# Nanobody design against a Treponema Se/S carrier-like domain

The target is a putative Se/S carrier protein-like domain-containing protein from Treponema.

Target sequence: MKNYYVFLPDSKTALKLYGLIKKEGIKCTMAPTPREAEACCGVSILYYDFSDTDKIKEIIEEEGIKISKFWESEKIFNPERNKFC

Starting nanobody, numbered sequentially along the chain: QVQLVESGGGLVQAGGSLRLSCAASGRTSGELLDGWFRQAPGKEREFVAVVDFFSDSPDYAHSVKGRFTISRDNAKNTVYLQMNSLKPEDTAVYYCAVLVRGSGGDVELYWGQGTQVTVSS

Predicted complex (target, then binder):
Amino acid sequence: MKNYYVFLPDSKTALKLYGLIKKEGIKCTMAPTPREAEACCGVSILYYDFSDTDKIKEIIEEEGIKISKFWESEKIFNPERNKFC
Amino acid sequence: QVQLVESGGGLVQAGGSLRLSCAASGRTSGELLDGWFRQAPGKEREFVAVVDFFSDSPDYAHSVKGRFTISRDNAKNTVYLQMNSLKPEDTAVYYCAVLVRGSGGDVELYWGQGTQVTVSS
Repeated sequence: MKNYYVFLPDSKTALKLYGLIKKEGIKCTMAPTPREAEACCGVSILYYDFSDTDKIKEIIEEEGIKISKFWESEKIFNPERNKFC
Repeated sequence: QVQLVESGGGLVQAGGSLRLSCAASGRTSGELLDGWFRQAPGKEREFVAVVDFFSDSPDYAHSVKGRFTISRDNAKNTVYLQMNSLKPEDTAVYYCAVLVRGSGGDVELYWGQGTQVTVSS
């Protein structure tokens, strides 16, 4: 199962987009940006259903929100690999 | 843990003004943002305003821009929402929100209990 992320240039932008996405009823949460992605921003939006990606892109375009990128990762059920620093 | 207490809600005539307050207490290190959201009956909670904790740089939902102002008093650890030119469409439960970075690197979004704002015509 994959996790899907939107990376944003700052945390303020992340909270704004989070609220707009939640308004559409899309399941998402704010999360630390994964270290393996080597992104500049420390806070991202995590969502779980790839089919929501088009609606999220639509919101971003309509609101003129600057994003860094979309990103995805494989979820690993190794307890040691689930630890965050 | 962060505890948030909203106040300042109430009944107001259209065109009127209210100022909401959100006092934060408890563990406040690692704060990144303060924000306001609202939820009207039968609708999803929606973004209203956000301010960066350190830079005081605000941003707003399009529907409230020019009418609402978010601000922060760091000495009191309190965030405000000044709401002017209120419309019946602004009727909602208003929630303050605080985004913090926890000790494990996680981010957590804390919510207040909500305060009712009712704008009558």

All structures and binding effects described here come from computation, and none is an experimental measurement.

## The nanobody's CDR loops

Trial 1 makes the CDR3 changes L99V and G105T, and predicted binding is reduced. Valine shortens a hydrophobic side chain, while threonine restricts a flexible position. The model places neither this variant nor the starting design reliably on the target, so contacts cannot explain the result.

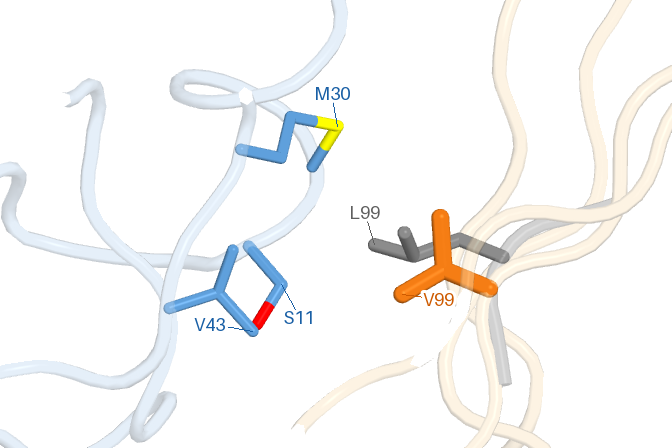
L99V near target S11, M30 and V43, with the old side chain in gray, the new one in orange and target residues in blue. Each close-up shows one of several predicted models, with close polar atoms joined by dashes; some don't hold up in repeat predictions, and the text doesn't count them.

Trial 2 combines S57D in CDR2 with L99S in CDR3, giving a nanobody that is less likely to bind, by the model. It gains a negative charge and trades a hydrophobic side chain for a small polar one, and its placement remains uncertain.

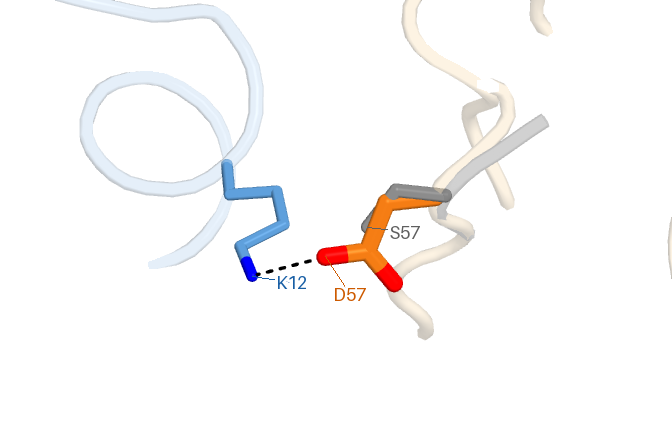
S57D near target K12, with the old binder laid onto the new pose.

With L33F in CDR1 and S57T in CDR2, trial 3 is predicted to bind more weakly than the start. Both changes add bulk, but there is no dependable pose in which to judge their fit.

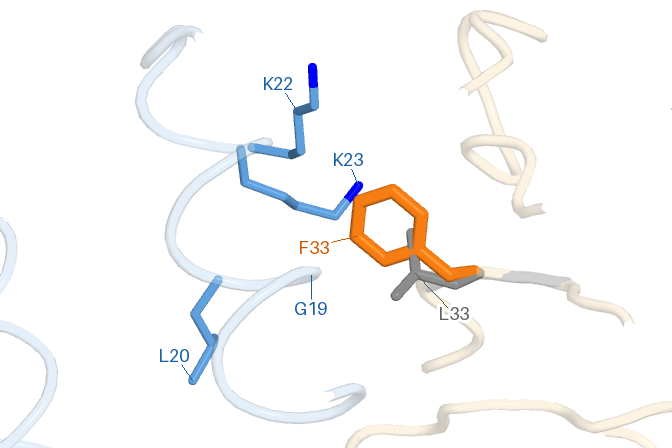
L33F near target G19, L20, K22 and K23, with the old binder laid onto the new pose.

In trial 4, V50E in CDR2 and G105M in CDR3 reduce predicted binding. A small hydrophobic residue becomes an acid and a glycine gains a long side chain. Neither has an identifiable partner on the target.

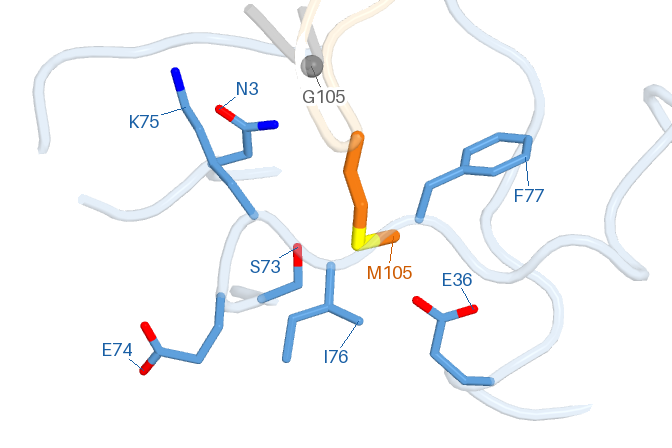
G105M near target N3, E36 and S73 to F77, with the old binder laid onto the new pose.

Trial 5 pairs D59G in CDR2 with R101K in CDR3 and is less likely to bind, by the model. It removes a carboxylate and exchanges one basic group for another, again without a settled pose.

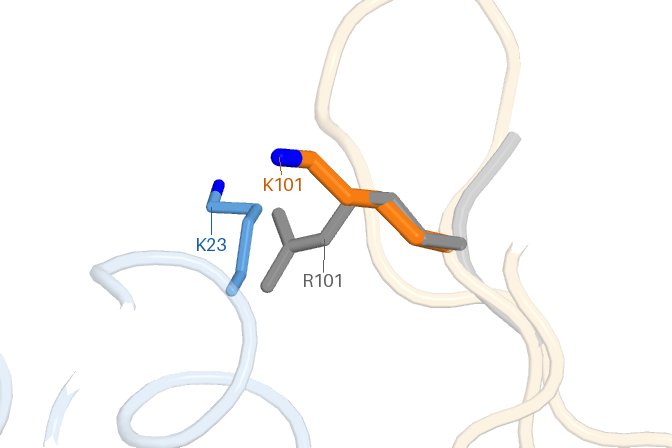
R101K near target K23, with the old binder laid onto the new pose.

L33F returns in trial 6, alongside L109M in CDR3, and predicted binding is reduced. Phenylalanine at 33 has now fared poorly in two pairings, though neither isolates it or yields trustworthy contacts.

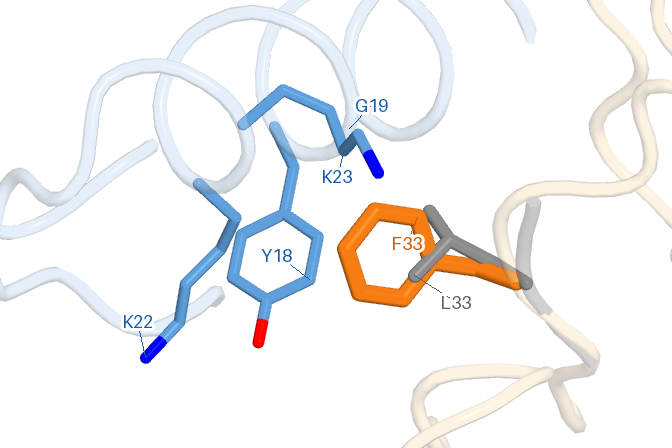
L33F near target Y18, G19, K22 and K23, with the old binder laid onto the new pose.

Trial 7 introduces G104R and L109Y in CDR3 and is predicted to bind more weakly. The added charge and aromatic ring leave the docking unresolved, and the starting design remains the running best.

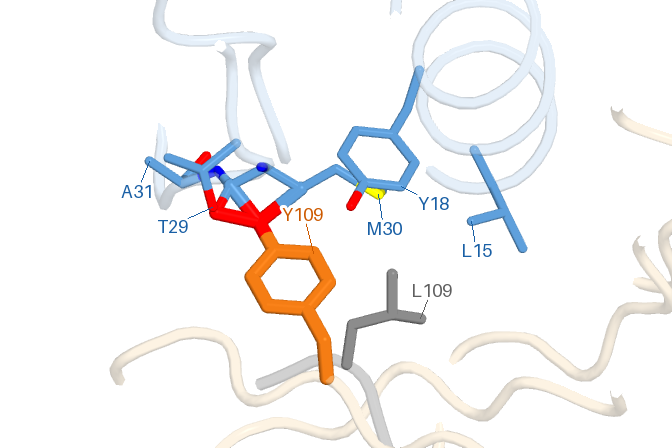
L109Y near target L15, Y18, T29, M30 and A31.

Trial 8 makes E31R in CDR1 and S103R in CDR3, and predicted binding is improved. The nanobody now has a defined pose, yet neither arginine keeps a steady contact with the target. The more positive charge or altered loop preferences may contribute, but the contacts do not say how, or which change matters. Both are carried forward in the new running best.

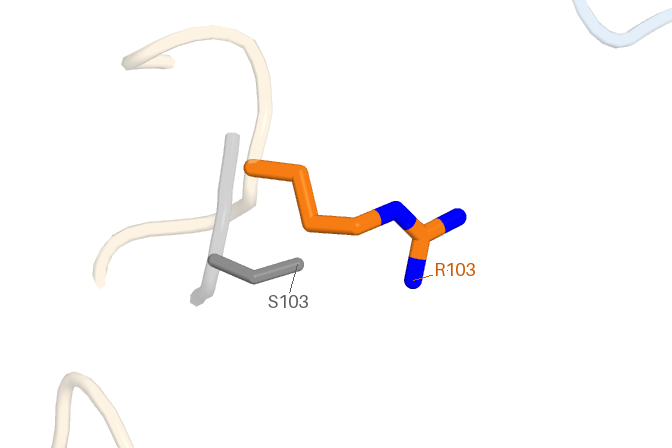
S103R, with no target residue close enough to be drawn.

## The target helix around S11, K12 and L15

Trial 9 changes CDR2 with V50I and P58S, and the modelled interface deteriorates sharply. In the running best, V50 packs against target K12 and L15, while P58 only grazes K12. The variant has no reliable pose. Isoleucine may crowd the helix, or losing proline may loosen the loop.

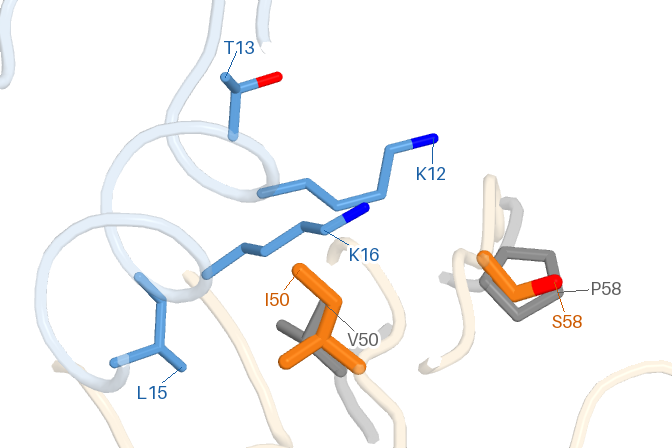
V50I and P58S near target K12, T13, L15 and K16.

L33P in CDR1 and D106E in CDR3, in trial 10, leave predicted binding essentially unchanged. L33 lies against target S11, K12 and L15, and D106 brushes target P32, but neither replacement holds a steady contact. Meanwhile, nanobody F47 gains packing on target L20 and nanobody L99 on target S11, which may offset the losses. Neither change is kept.

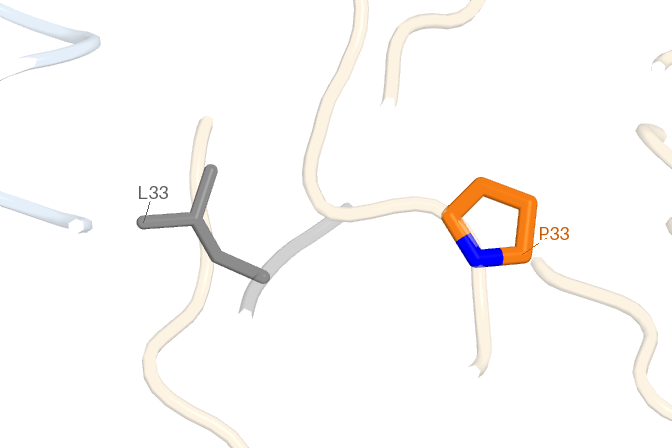
L33P, with the old binder laid onto the new pose and no target residue close enough to be drawn.

Trial 11 combines S57I in CDR2 with L99N in CDR3 and is far less likely to bind, by the model. In the running best, S57 hydrogen-bonds to target K12 through both side chain and backbone, and L99 packs against target M30. The changes remove a hydroxyl beside the lysine and put a polar amide beside the methionine. Either mismatch could explain why the model can no longer place the nanobody.

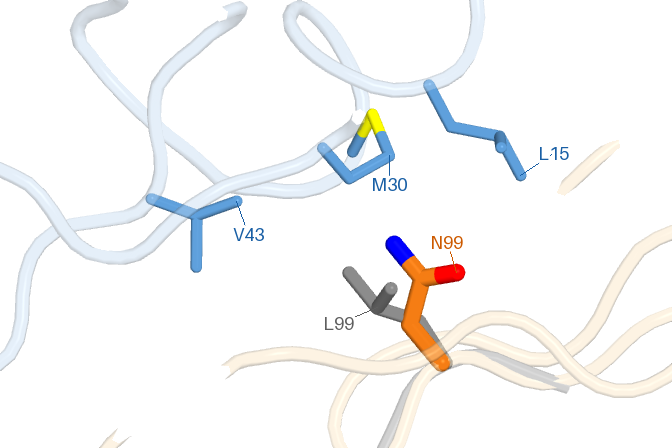
L99N near target L15, M30 and V43, with the variant laid onto the earlier design's pose.

In trial 12, L33A alone in CDR1 greatly improves predicted binding. Alanine still packs against target S11 and K12 but gives up leucine's contact with L15. In CDR2, V50 now reaches target K16, and D52 comes close to the like-charged target D10. The likely reading is that a small side chain at 33 lets CDR2 settle against the helix. Proline gave no such gain, but it also constrains the backbone and came with a second change. L33A joins the running best.

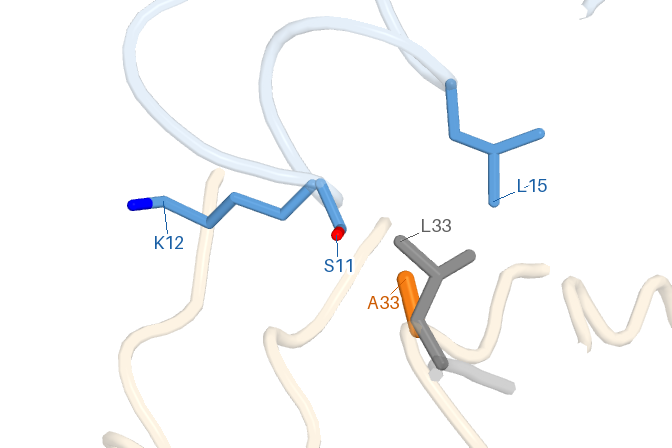
L33A near target S11, K12 and L15.

## The target's K12 and K16, and the patch around M30

Trial 13, D59W in CDR2, is predicted to destabilize the complex severely. D59 packs against target K12 and K16 and forms a salt bridge with K16. Tryptophan keeps the packing but loses the salt bridge, and nanobody S57 switches from a side-chain to a backbone hydrogen bond with K12. This suggests that the lysines need a complementary charge here, for which a large ring is a poor substitute.

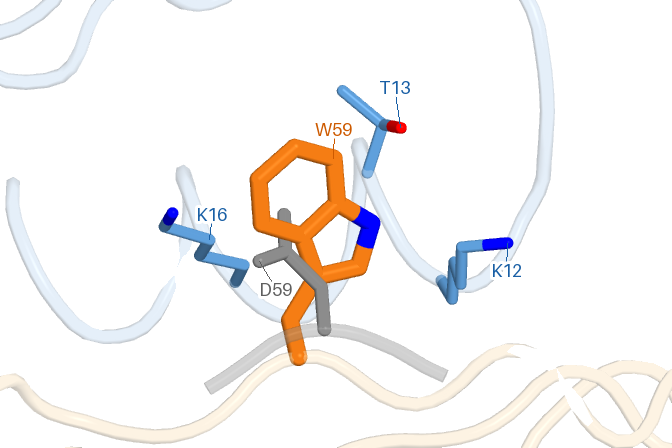
D59W near target K12, T13 and K16.

With F54S in CDR2 and V107L in CDR3, trial 14 is predicted to bind more tightly. Position 54 has no steady target contact before or after. V107 packs against target A31, P32 and V43, whereas leucine keeps A31 and V43 and trades P32 for M30. Its longer reach plausibly suits this hydrophobic patch, though removing the phenylalanine may also help indirectly. Both changes pass into the running best.

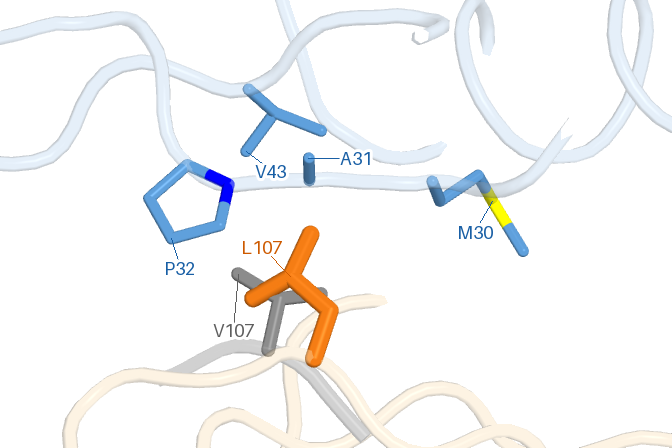
V107L near target M30, A31, P32 and V43.

## The start of the target helix and the edge of the interface

Trial 15 makes V51D and D52Y in CDR2, and predicted binding is greatly reduced. V51 has only a marginal contact with target K12, but D52 packs against K12 and hydrogen-bonds to the target backbone at S11 and K12. The variant loses any dependable pose. Tyrosine probably cannot reproduce those short-range bonds, and an acid at 51, which usually faces the nanobody's core, could disturb the fold.

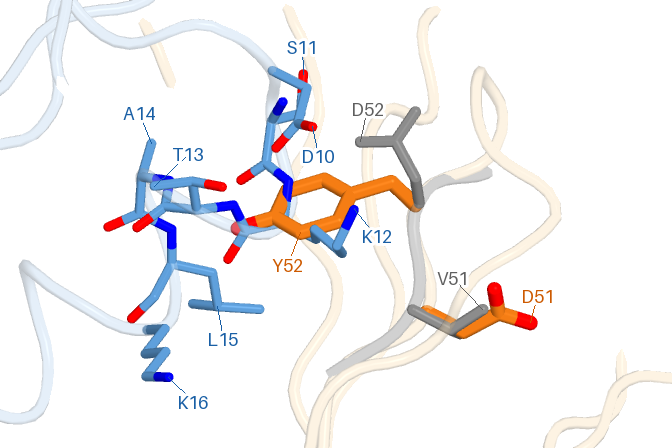
D52Y and V51D near target D10 to K16, with the variant laid onto the earlier design's pose.

D52T alone, in trial 16, is predicted to bind more weakly. Threonine removes the like-charge pairing with target D10 and still packs against K12, but the hydrogen bonds from 52 to the target backbone disappear. Nanobody L32 gains packing and a backbone hydrogen bond with target S11, while V50 loses target K16 and S57 bonds to K12 through its backbone instead of its side chain. A carboxylate suits the free backbone NH groups at the start of a helix, and here that benefit appears to outweigh repulsion from D10.

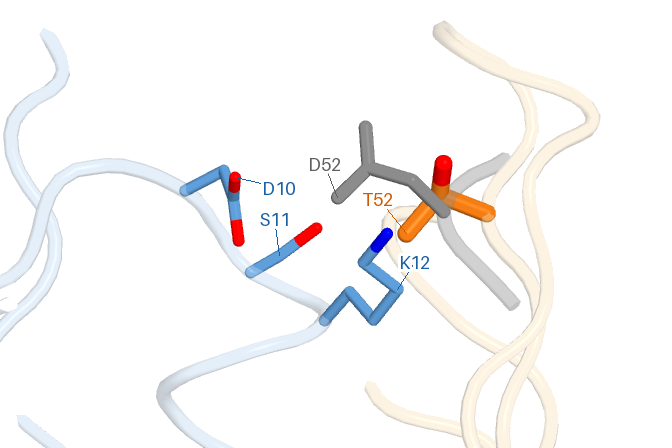
D52T near target D10, S11 and K12.

In trial 17, A33E in CDR1, the modelled interface deteriorates. Alanine in the running best touches only target S11. Glutamate packs against S11 and K12 and hydrogen-bonds to S11 and the K12 backbone, while nanobody L32 and F47 gain contacts with target S11 and G19, respectively. However, D52 moves away from target D10 and loses its bond to the S11 backbone, and V50 loses target K16. Glutamate seems to compete with D52 and displace CDR2, so its added contacts bring no net benefit.

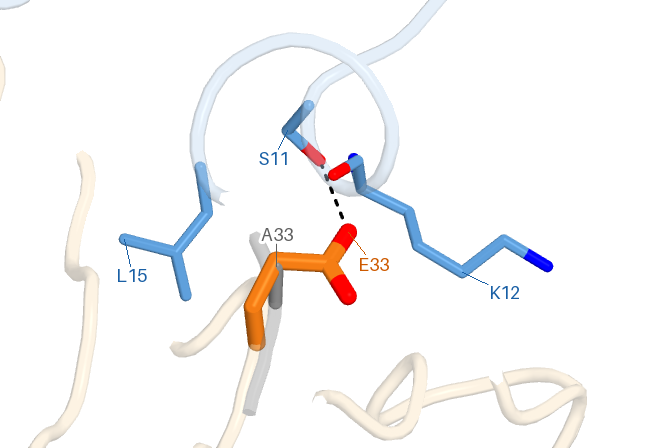
A33E near target S11, K12 and L15.

Trial 18 pairs P58T in CDR2 with G104N in CDR3, and predicted binding stays about level. Position 58 only skims target K12 with either side chain, and asparagine adds faint contact with target N82 and K83 where glycine had no steady partner. Nanobody S57 gains packing on K12, but V50 loses packing on K16, D59 loses it on K12, and H62 loses its hydrogen bond to target E63. These shifts seem to balance out, and the changes are not kept.

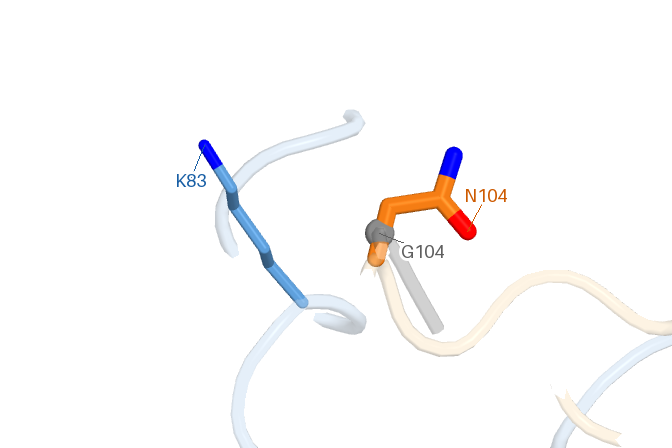
G104N near target K83.

## The interface as a whole

The best design overall is that of trial 14, carrying E31R, L33A, F54S, S103R and V107L. Its modelled interface is confident, and it is far more likely to bind than the start, by the model.

Final sequence: QVQLVESGGGLVQAGGSLRLSCAASGRTSGRLADGWFRQAPGKEREFVAVVDFSSDSPDYAHSVKGRFTISRDNAKNTVYLQMNSLKPEDTAVYYCAVLVRGRGGDLELYWGQGTQVTVSS

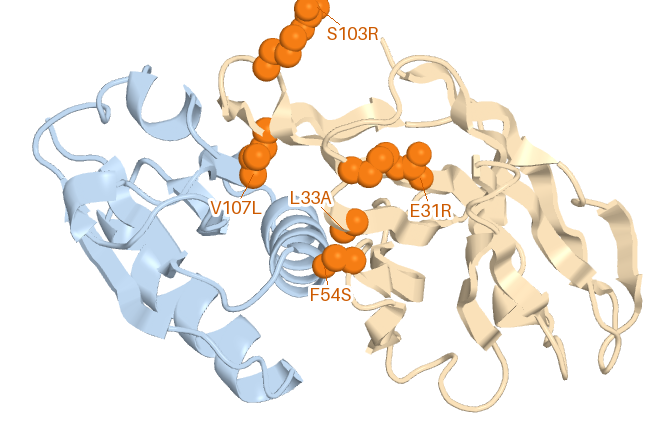
The whole final complex, with the target in pale blue, the binder in pale orange and side chains that differ from the start as orange spheres.

The predictions favor a binder that fits closely against the target helix beginning at S11. The clearest preferences, each tested by single changes, are a small alanine at nanobody position 33, an aspartate at 52 to bond with the S11 and K12 backbone, and an acid at 59 to pair with K16. Around them, the compact hydrophobic V50 packs on target K12, L15 and K16, and the S57 hydroxyl bonds to K12.

On the neighboring hydrophobic patch, the model favors aliphatic CDR3 side chains, although these were only tested in paired changes. L99 meets target M30, L107 covers M30, A31 and V43, and L109 lies on Y18 and M30. Nanobody R101 adds a hydrogen bond to the backbone of target C41.

The framework also contributes, through positions no trial changed. F37 packs on target L15 and G19, F47 on K16 and E44 on K23, while E46 forms a salt bridge with K23 and H62 bonds to E63.

The predictions argue against a long side chain at 33, against replacing D52 merely to escape target D10, and against trading the charge at 59 for bulk. More tentatively, they disfavor polar residues at 99 and an acid at 51. In the model, extra contacts are not worth having if they pull CDR2 off the helix.